The target was a reactive intermediate/imine deaminase from Vibrionaceae: MKVDVVFADSAPKAVGCYCHMAVIGNTGYISGQLPLDPISMKIEGETAKEQAIQSLNNLQAILNENGLSKESVAKTVIYLKYISDFSEVNEIYSSFFGSHTPARSCFSVQALPMNALVEIEAIVAI

The starting binder was a nanobody: QWQLVESGGGLVQAGGSLRLSCTASGFTVSKHLMGWYRQTAGNEREWVAFIFSSGGTSYADSVKGRFTISRDNAKNTVYLQMNSLKPEDTAVYYCAALDFDSDDLWHWGQGTPVTVSS

In silico complex, binder last:
């Protein structure tokens, strides 16, 4: 079974050796979305909740360009610099998904690229 | 069509209070993240406060303890109660609604100016 790679024009440019989504069969693996503004390529927002808004907006851009919706998301992983930010990030996350409840992991990490406070990745059904 | 209309801005002396209102049409405020931002000339908009759909609230450090965001769901209106105002609170205040389905992400009101005199 062949792996197809996908790039999205409306999401922050994929820099380096990765794509926005890799597809095998009926499953898409979306790269972790840093809270980058897709035009400036800088971290958007000073707080984790502001950054979560941008990360989820970047995820939405990838979904939309591939004819998918937030209801296509089967699993998410939320990476946090500080676990104490979970409650407010979760408010943003819940606003994004509404009644849809993907499987989820959330945990803190020592560091994220570009000193980000949050990164969000998703696995989707095609 | 989502619309936001702010009111309640004006001139006030330092130490005074104002209450800003933001009446929404085209959507239900209690189902979305609502917030207030402010902007001084030549600068980007600065986040002030959020009220989440859950009813939880969050504030910028510069306004904690002085400002309170609230909503009246029956009137589809969000408020910003601003107490102990300082000259550095002088700005145009914008109501904002988060909409992940919008190309612009945020819906903005036209803004209501607040001037705090010393």
């Amino acid at each position: 079974m062949k792996v197809d790679v996908v790039f999205a024009d409306s999401a922050p440019k994929a820099v380096g050796c990765y794509c926005h989504m890799a597809v095998i069969g009926n499953t898409g693996y979306i790269s972790g979305q840093l809270p980058l503004d897709p035009i400036s390529m800088k971290i958007e927002g000073e707080t984790a909740k502001e950054q979560a808004i941008q990360s989820l907006n970047n995820l939405q851009a990838i979904l939309n360009e591939n004819g998918l919706s937030k209801e296509s998301v089967a699993k998410t992983v939320i990476y946090l610099k500080y676990i104490s930010d979970f409650s407010e990030v979760n408010e943003i996350y819940s606003s994004f998904f509404g009644s849809h409840t993907p499987a989820r992991s959330c945990f803190s990490v020592q560091a994220l690229p570009m000193n980000a406070l949050v990164e969000i990745e998703a696995i989707v059904a095609i | 069509q989502w619309q936001l209309v702010e009111s309640g801005g004006g001139l006030v002396q330092a130490g005074g209070s104002l209450r800003l209102s933001c009446t929404a049409s085209g959507f239900t405020v209690s189902k979305h993240l609502m917030g207030w931002y402010r902007q001084t000339a030549g600068n980007e908009r600065e986040w002030v406060a959020f009220i989440f759909s859950s009813g939880g609230t969050s504030y910028a450090d510069s306004v904690k303890g002085r400002f309170t965001i609230s909503r009246d769901n029956a009137k589809n209106t969000v408020y910003l109660q601003m107490n102990s105002l300082k000259p550095e609170d002088t700005a145009v205040y914008y109501c904002a609604a988060l909409d992940f389905d919008s190309d612009d992400l945020w819906h903005w009101g036209q803004g209501t100016p607040v001037t705090v005199s010393s």

The site was largely helical. The target's Ile53, Leu56, Ile92 and Phe96 offered hydrophobic surface, while Lys49, Glu88 and Glu91 supplied charged partners. The nanobody engaged it mainly through its CDR2 and CDR3 loops. Numbering is sequential along each chain, not by an antibody scheme. All structures and binding outcomes here were computed, not measured.

## Mutant 1: Leu105Gly

Changing leucine 105 to glycine sharply reduced predicted binding relative to the starting design. This CDR3 leucine had packed against the target's Ile53 and Asn57, and the mutant had no reliable pose. Glycine probably sacrificed that packing and loosened the loop.

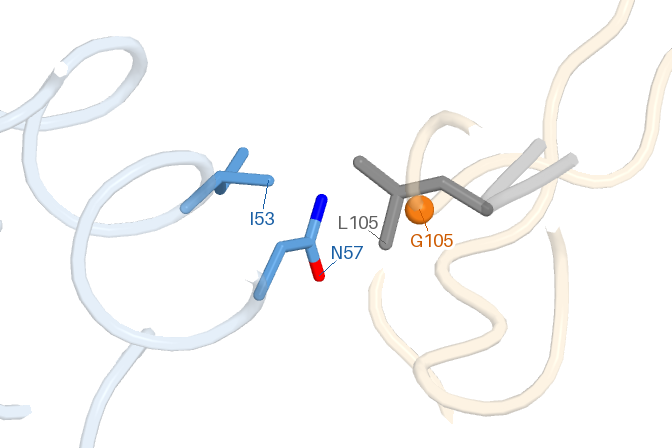
Leu105Gly beside target Ile53 and Asn57, with the old side chain gray, the new residue orange and target residues blue. In every panel, a dashed line is a polar contact in that particular model; the text goes by what most predictions agree on, which may be fewer bonds.

## Mutant 2: Phe100Trp

In silico, phenylalanine 100 to tryptophan raised affinity, and this mutant became the current lead. The CDR3 phenylalanine had contacted the target's Ile53, Leu56, Asn57 and Phe96, with a backbone hydrogen bond to Gln60. Tryptophan kept these, reached Ile92 and Ser95, and hydrogen-bonded to Ser95. Its larger ring, which carries an NH donor, apparently outweighed the loss of binder Asp101's hydrogen bond to target Gln60 and salt bridge to Lys70.

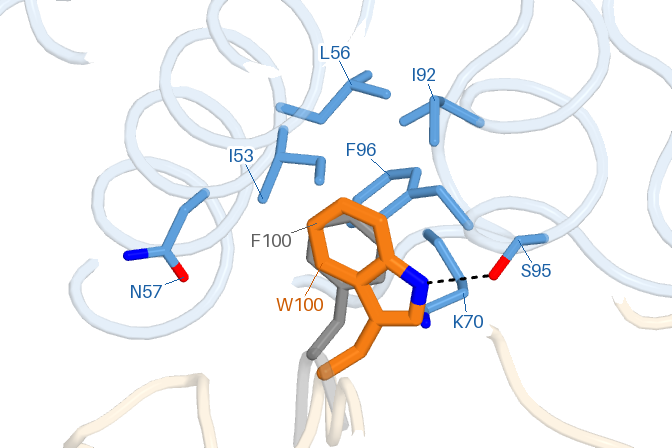
Phe100Trp among target Ile53, Leu56, Ile92, Ser95 and Phe96.

## Mutant 3: Leu105Phe

Next to the current lead, the leucine 105 to phenylalanine mutant was predicted to bind far worse, with no dependable placement. Since glycine had also fared badly, the surface at target Ile53 and Asn57 seemed to favor a medium-sized aliphatic side chain.

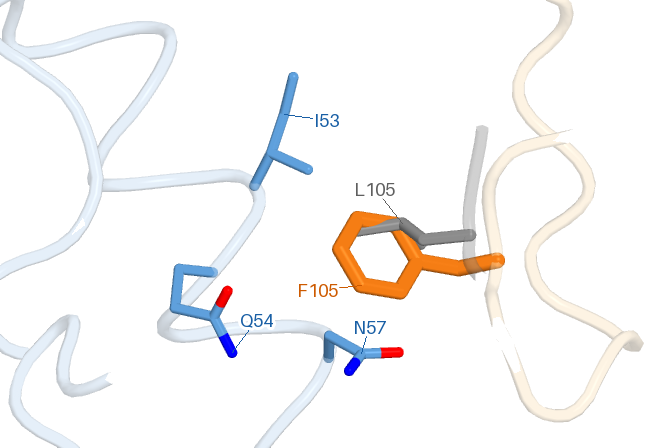
Leu105Phe beside target Ile53, Gln54 and Asn57.

## Mutant 4: Phe52His, Ser58Gln, Leu105Tyr

Combining phenylalanine 52 to histidine, serine 58 to glutamine and leucine 105 to tyrosine greatly reduced predicted binding. In CDR2, Phe52 had rested against the target's Glu91 and Ile92, and Ser58 had hydrogen-bonded to Lys49 and Glu88. Position 105 again received a ring. The new pose was uncertain, and no single mutation could be blamed.

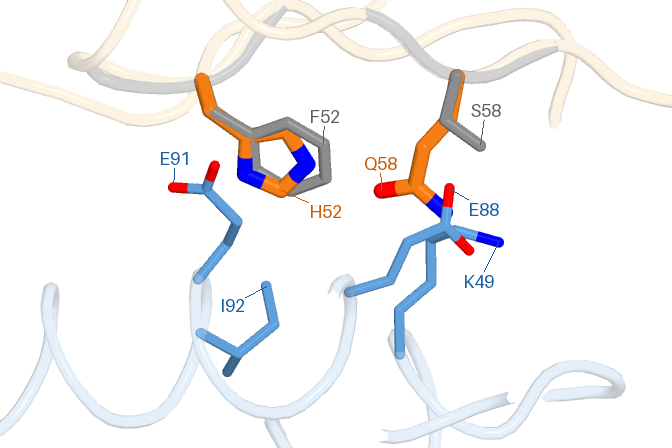
Phe52His and Ser58Gln laid onto the earlier pose, near target Lys49, Glu88, Glu91 and Ile92.

## Mutant 5: Phe52Asn

Phenylalanine 52 to asparagine was expected to lower affinity substantially. No convincing complex emerged, but a small polar amide would plausibly be a poor substitute for a ring covering target Ile92 and the carbon stem of Glu91.

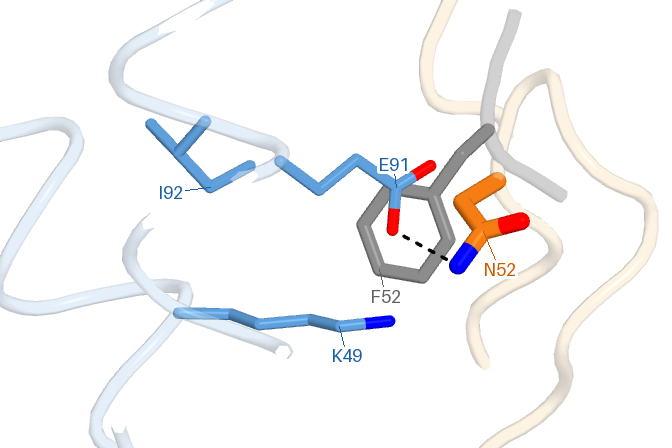
Phe52Asn near target Lys49, Glu91 and Ile92.

## Mutant 6: Phe50Leu

Compared with the current lead, the phenylalanine 50 to leucine mutant bound far worse in the model. This CDR2 position still touched target Lys49, although binder Trp100 lost contact with target Asn57. A flat ring may support lysine's long chain better, but the contacts did not fully explain the drop.

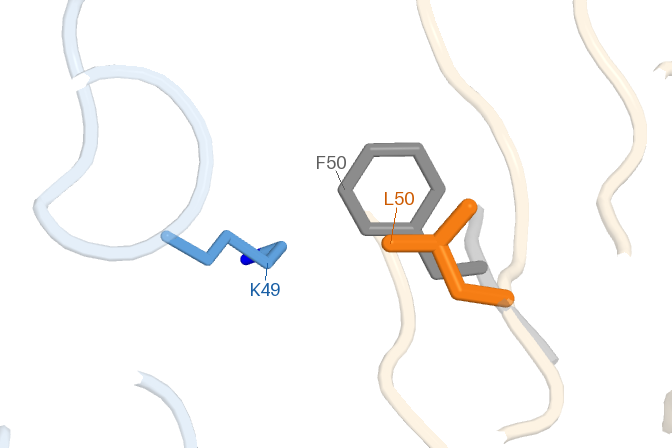
Phe50Leu beside target Lys49.

## Mutant 7: Phe52His

On its own, phenylalanine 52 to histidine cut predicted binding steeply. Histidine kept contact with target Glu91 and added a hydrogen bond to it, but no longer reached Ile92. Binder Ser58 also lost its bonds to target Lys49 and Glu88. As with asparagine, polarity seemed unable to replace hydrophobic coverage.

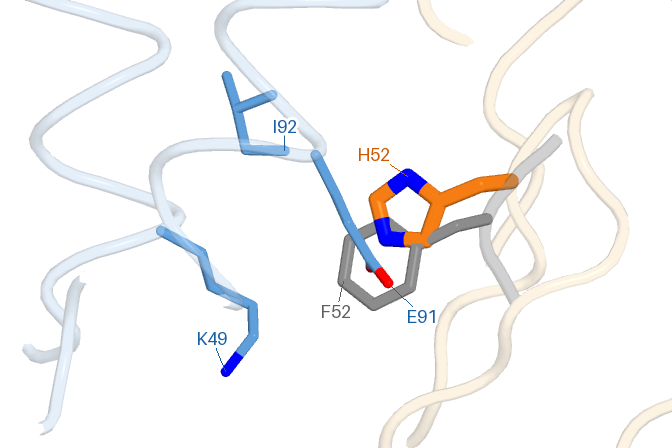
Phe52His near target Lys49, Glu91 and Ile92.

## Mutant 8: Leu33Trp

In silico, leucine 33 to tryptophan lowered affinity severely. The CDR1 leucine had only grazed target Ile92, and the mutant could not be placed with confidence. Any spare room there was probably too small for an indole ring.

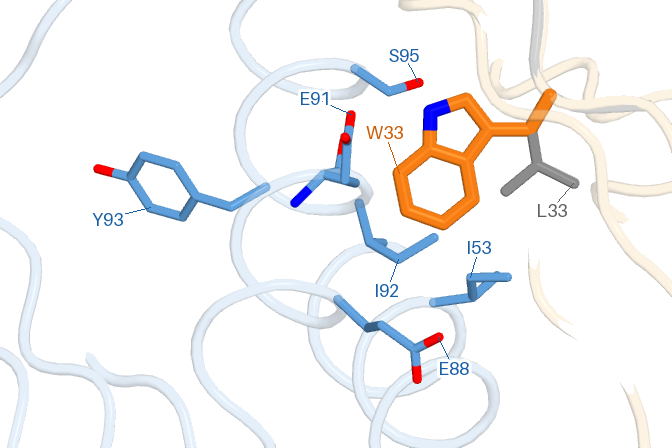
Leu33Trp laid onto the earlier pose, near target Ile53, Glu91, Ile92 and Ser95.

## Mutant 9: Leu98Phe

Against the current lead, the leucine 98 to phenylalanine mutant was a much weaker predicted binder. Leu98 in CDR3 had sat against target Ile53, and its replacement left the pose unresolved. A rigid ring may not have fitted where several binder side chains already converged.

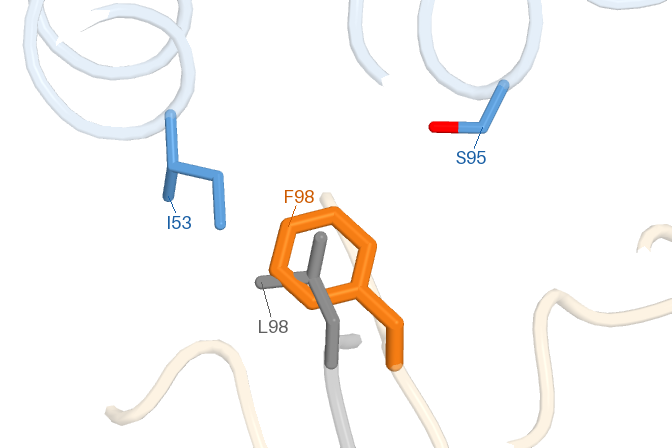
Leu98Phe near target Ile53 and Ser95.

## Mutant 10: Ser53Ile, Ser54Tyr, Trp100Phe

Together, serine 53 to isoleucine, serine 54 to tyrosine and tryptophan 100 to phenylalanine greatly reduced modeled binding and gave no trustworthy pose. In CDR2, Ser53 had made no steady contact, while Ser54 had hydrogen-bonded to target Glu91. Restoring phenylalanine undid an earlier gain, but the added CDR2 bulk may also have hurt.

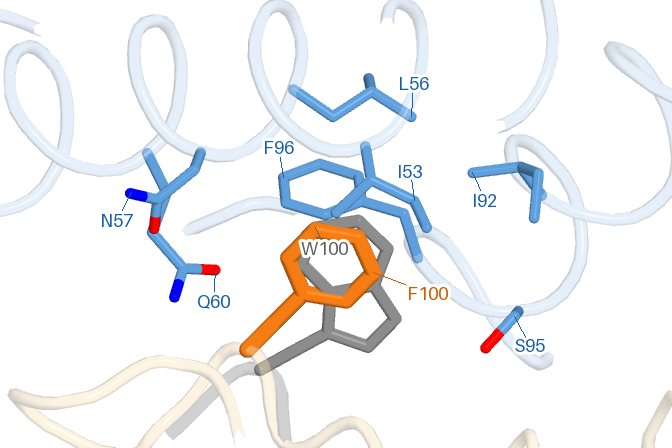
Trp100Phe among target Ile53, Leu56, Ile92, Ser95 and Phe96.

## Mutant 11: Ser58Asp, Trp100Phe, Leu105Gly

Serine 58 to aspartate, tryptophan 100 to phenylalanine and leucine 105 to glycine were jointly expected to lower affinity sharply. The complex was poorly defined. Both CDR3 mutations removed packing surface, and aspartate, although complementary to target Lys49, risked repulsion from Glu88.

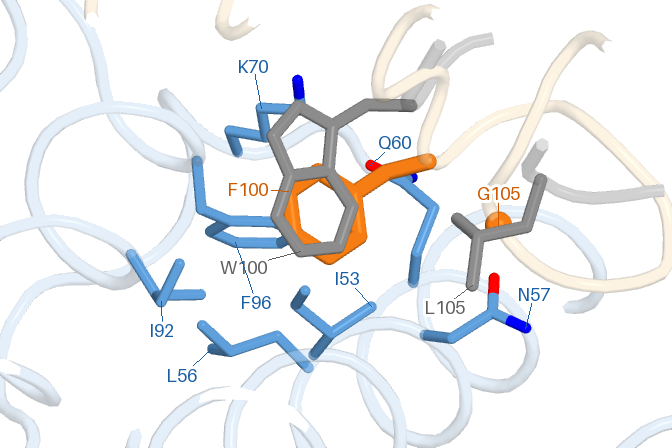
Trp100Phe and Leu105Gly near target Ile53, Leu56, Asn57 and Phe96.

## Mutant 12: Leu98Ile

Next to the current lead, the leucine 98 to isoleucine mutant was predicted to bind far worse. Isoleucine still met target Ile53. Binder Asp101 regained its salt bridge to target Lys70, while binder Trp100 lost contact with target Asn57. These modest shifts did not readily account for so large a penalty.

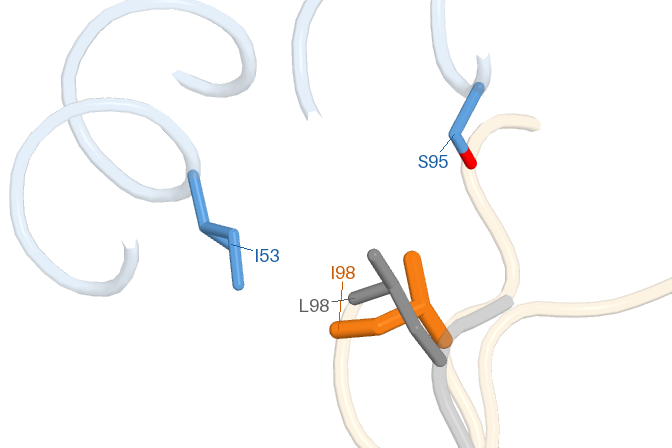
Leu98Ile near target Ile53 and Ser95.

## Mutant 13: Ser53Asn

Changing serine 53 to asparagine improved predicted binding, and the mutation joined Trp100 in the current lead. The serine had lacked a steady partner, whereas the longer asparagine just brushed target Ser95. An amide may suit that polar neighbor, though so light a contact was an incomplete explanation.

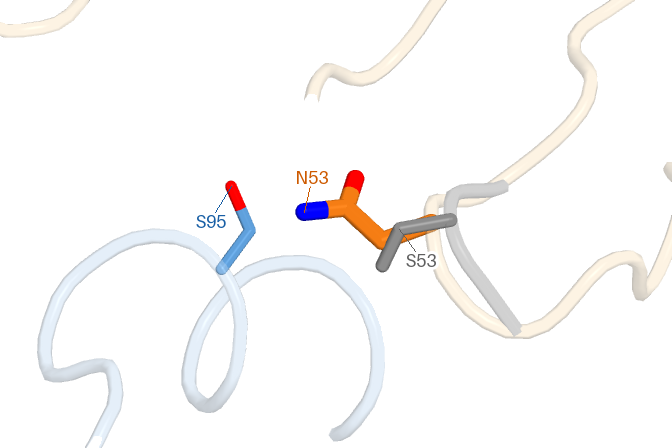
Ser53Asn beside target Ser95.

## Mutant 14: Leu33Ile, Asp103Pro, Asp104Asn

In silico, leucine 33 to isoleucine, aspartate 103 to proline and aspartate 104 to asparagine raised affinity, and all three entered the current lead. Where leucine had scarcely reached target Ile92, isoleucine packed against Ile92 and Ser95, suggesting that shape served better here than tryptophan's bulk. CDR3 positions 103 and 104 made no steady contact before or after, but shedding negative charge or stiffening the loop could have contributed. No mutation could be credited alone.

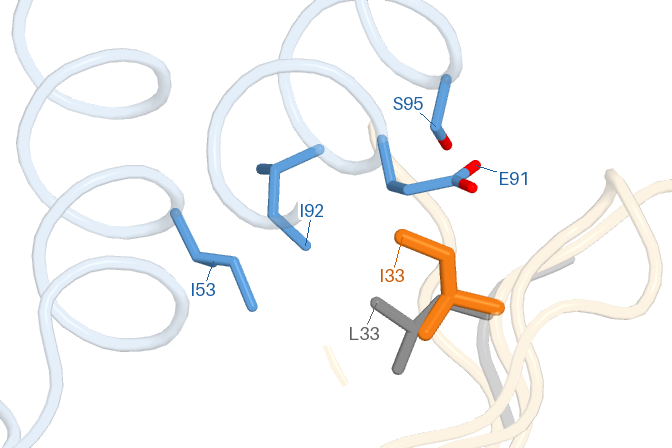
Leu33Ile near target Ile53, Glu91, Ile92 and Ser95.

## Mutant 15: Trp100Gln

Compared with the current lead, the tryptophan 100 to glutamine mutant bound far worse in the model and lacked a reliable pose. Glutamine can also donate a hydrogen bond, but presumably could not replace the ring's broad contact with target Ile53, Leu56, Ile92 and Phe96.

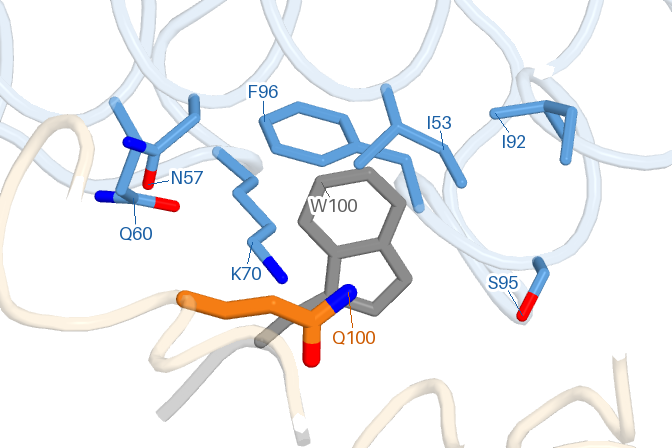
Trp100Gln among target Ile53, Ile92, Ser95 and Phe96.

## Mutant 16: His32Tyr, Asn53Pro, Leu98Val

Histidine 32 to tyrosine, asparagine 53 to proline and leucine 98 to valine together did essentially nothing to predicted binding, so the current lead stood. Position 32 in CDR1 still had no steady partner, Pro53 packed against target Ser95, and Val98 retained contact with target Ile53. Binder Tyr37 gained a hydrogen bond to target Glu50, while binder Ser58 lost its bond to Lys49. Valine was either tolerated better than isoleucine or offset by the accompanying mutations.

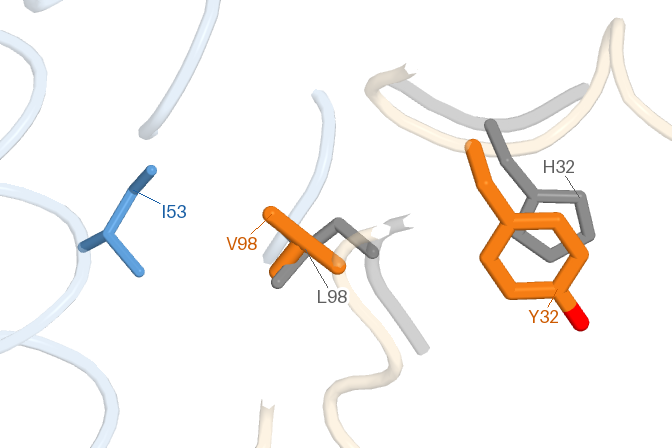
Leu98Val and His32Tyr with target Ile53.

## The design and its interface

The best design was mutant 14, which carried Ile33, Asn53, Trp100, Pro103 and Asn104. It had a confidently modeled interface and was predicted to bind far better than the starting nanobody.

Its sequence was: QWQLVESGGGLVQAGGSLRLSCTASGFTVSKHIMGWYRQTAGNEREWVAFIFNSGGTSYADSVKGRFTISRDNAKNTVYLQMNSLKPEDTAVYYCAALDWDSPNLWHWGQGTPVTVSS

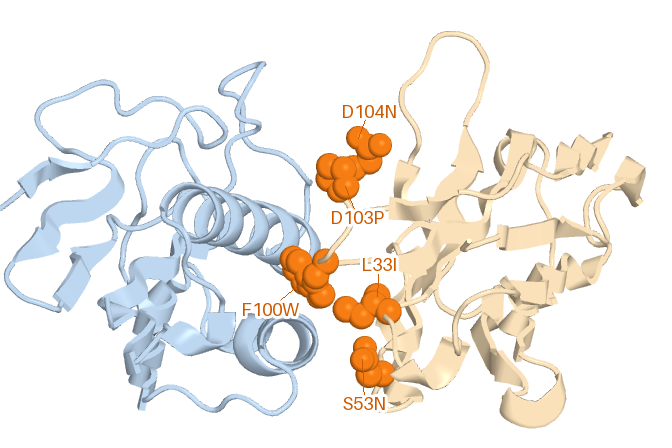
The whole final complex, with the target pale blue, the binder pale orange and side chains that differ from the start as orange spheres.

The predictions favored close hydrophobic packing around the target's Ile53 and Ile92. On the binder, that meant tryptophan at 100, which also hydrogen-bonded to target Ser95, phenylalanines at 50 and 52, and leucines at 98 and 105. Isoleucine at 33 was favored as part of a combination, and Trp47 and Trp106 added packing but were never varied. Among the polar positions, serines at 54 and 58 supplied hydrogen bonds to the target's charged residues, and asparagine was preferred to serine at 53.

The predictions disfavored aromatic bulk at binder positions 33, 98 and 105, polar replacements at 52 and 100, and glycine at 105. Even leucine at 50 and isoleucine at 98 were costly, suggesting that this target selected for side-chain shape as well as hydrophobicity.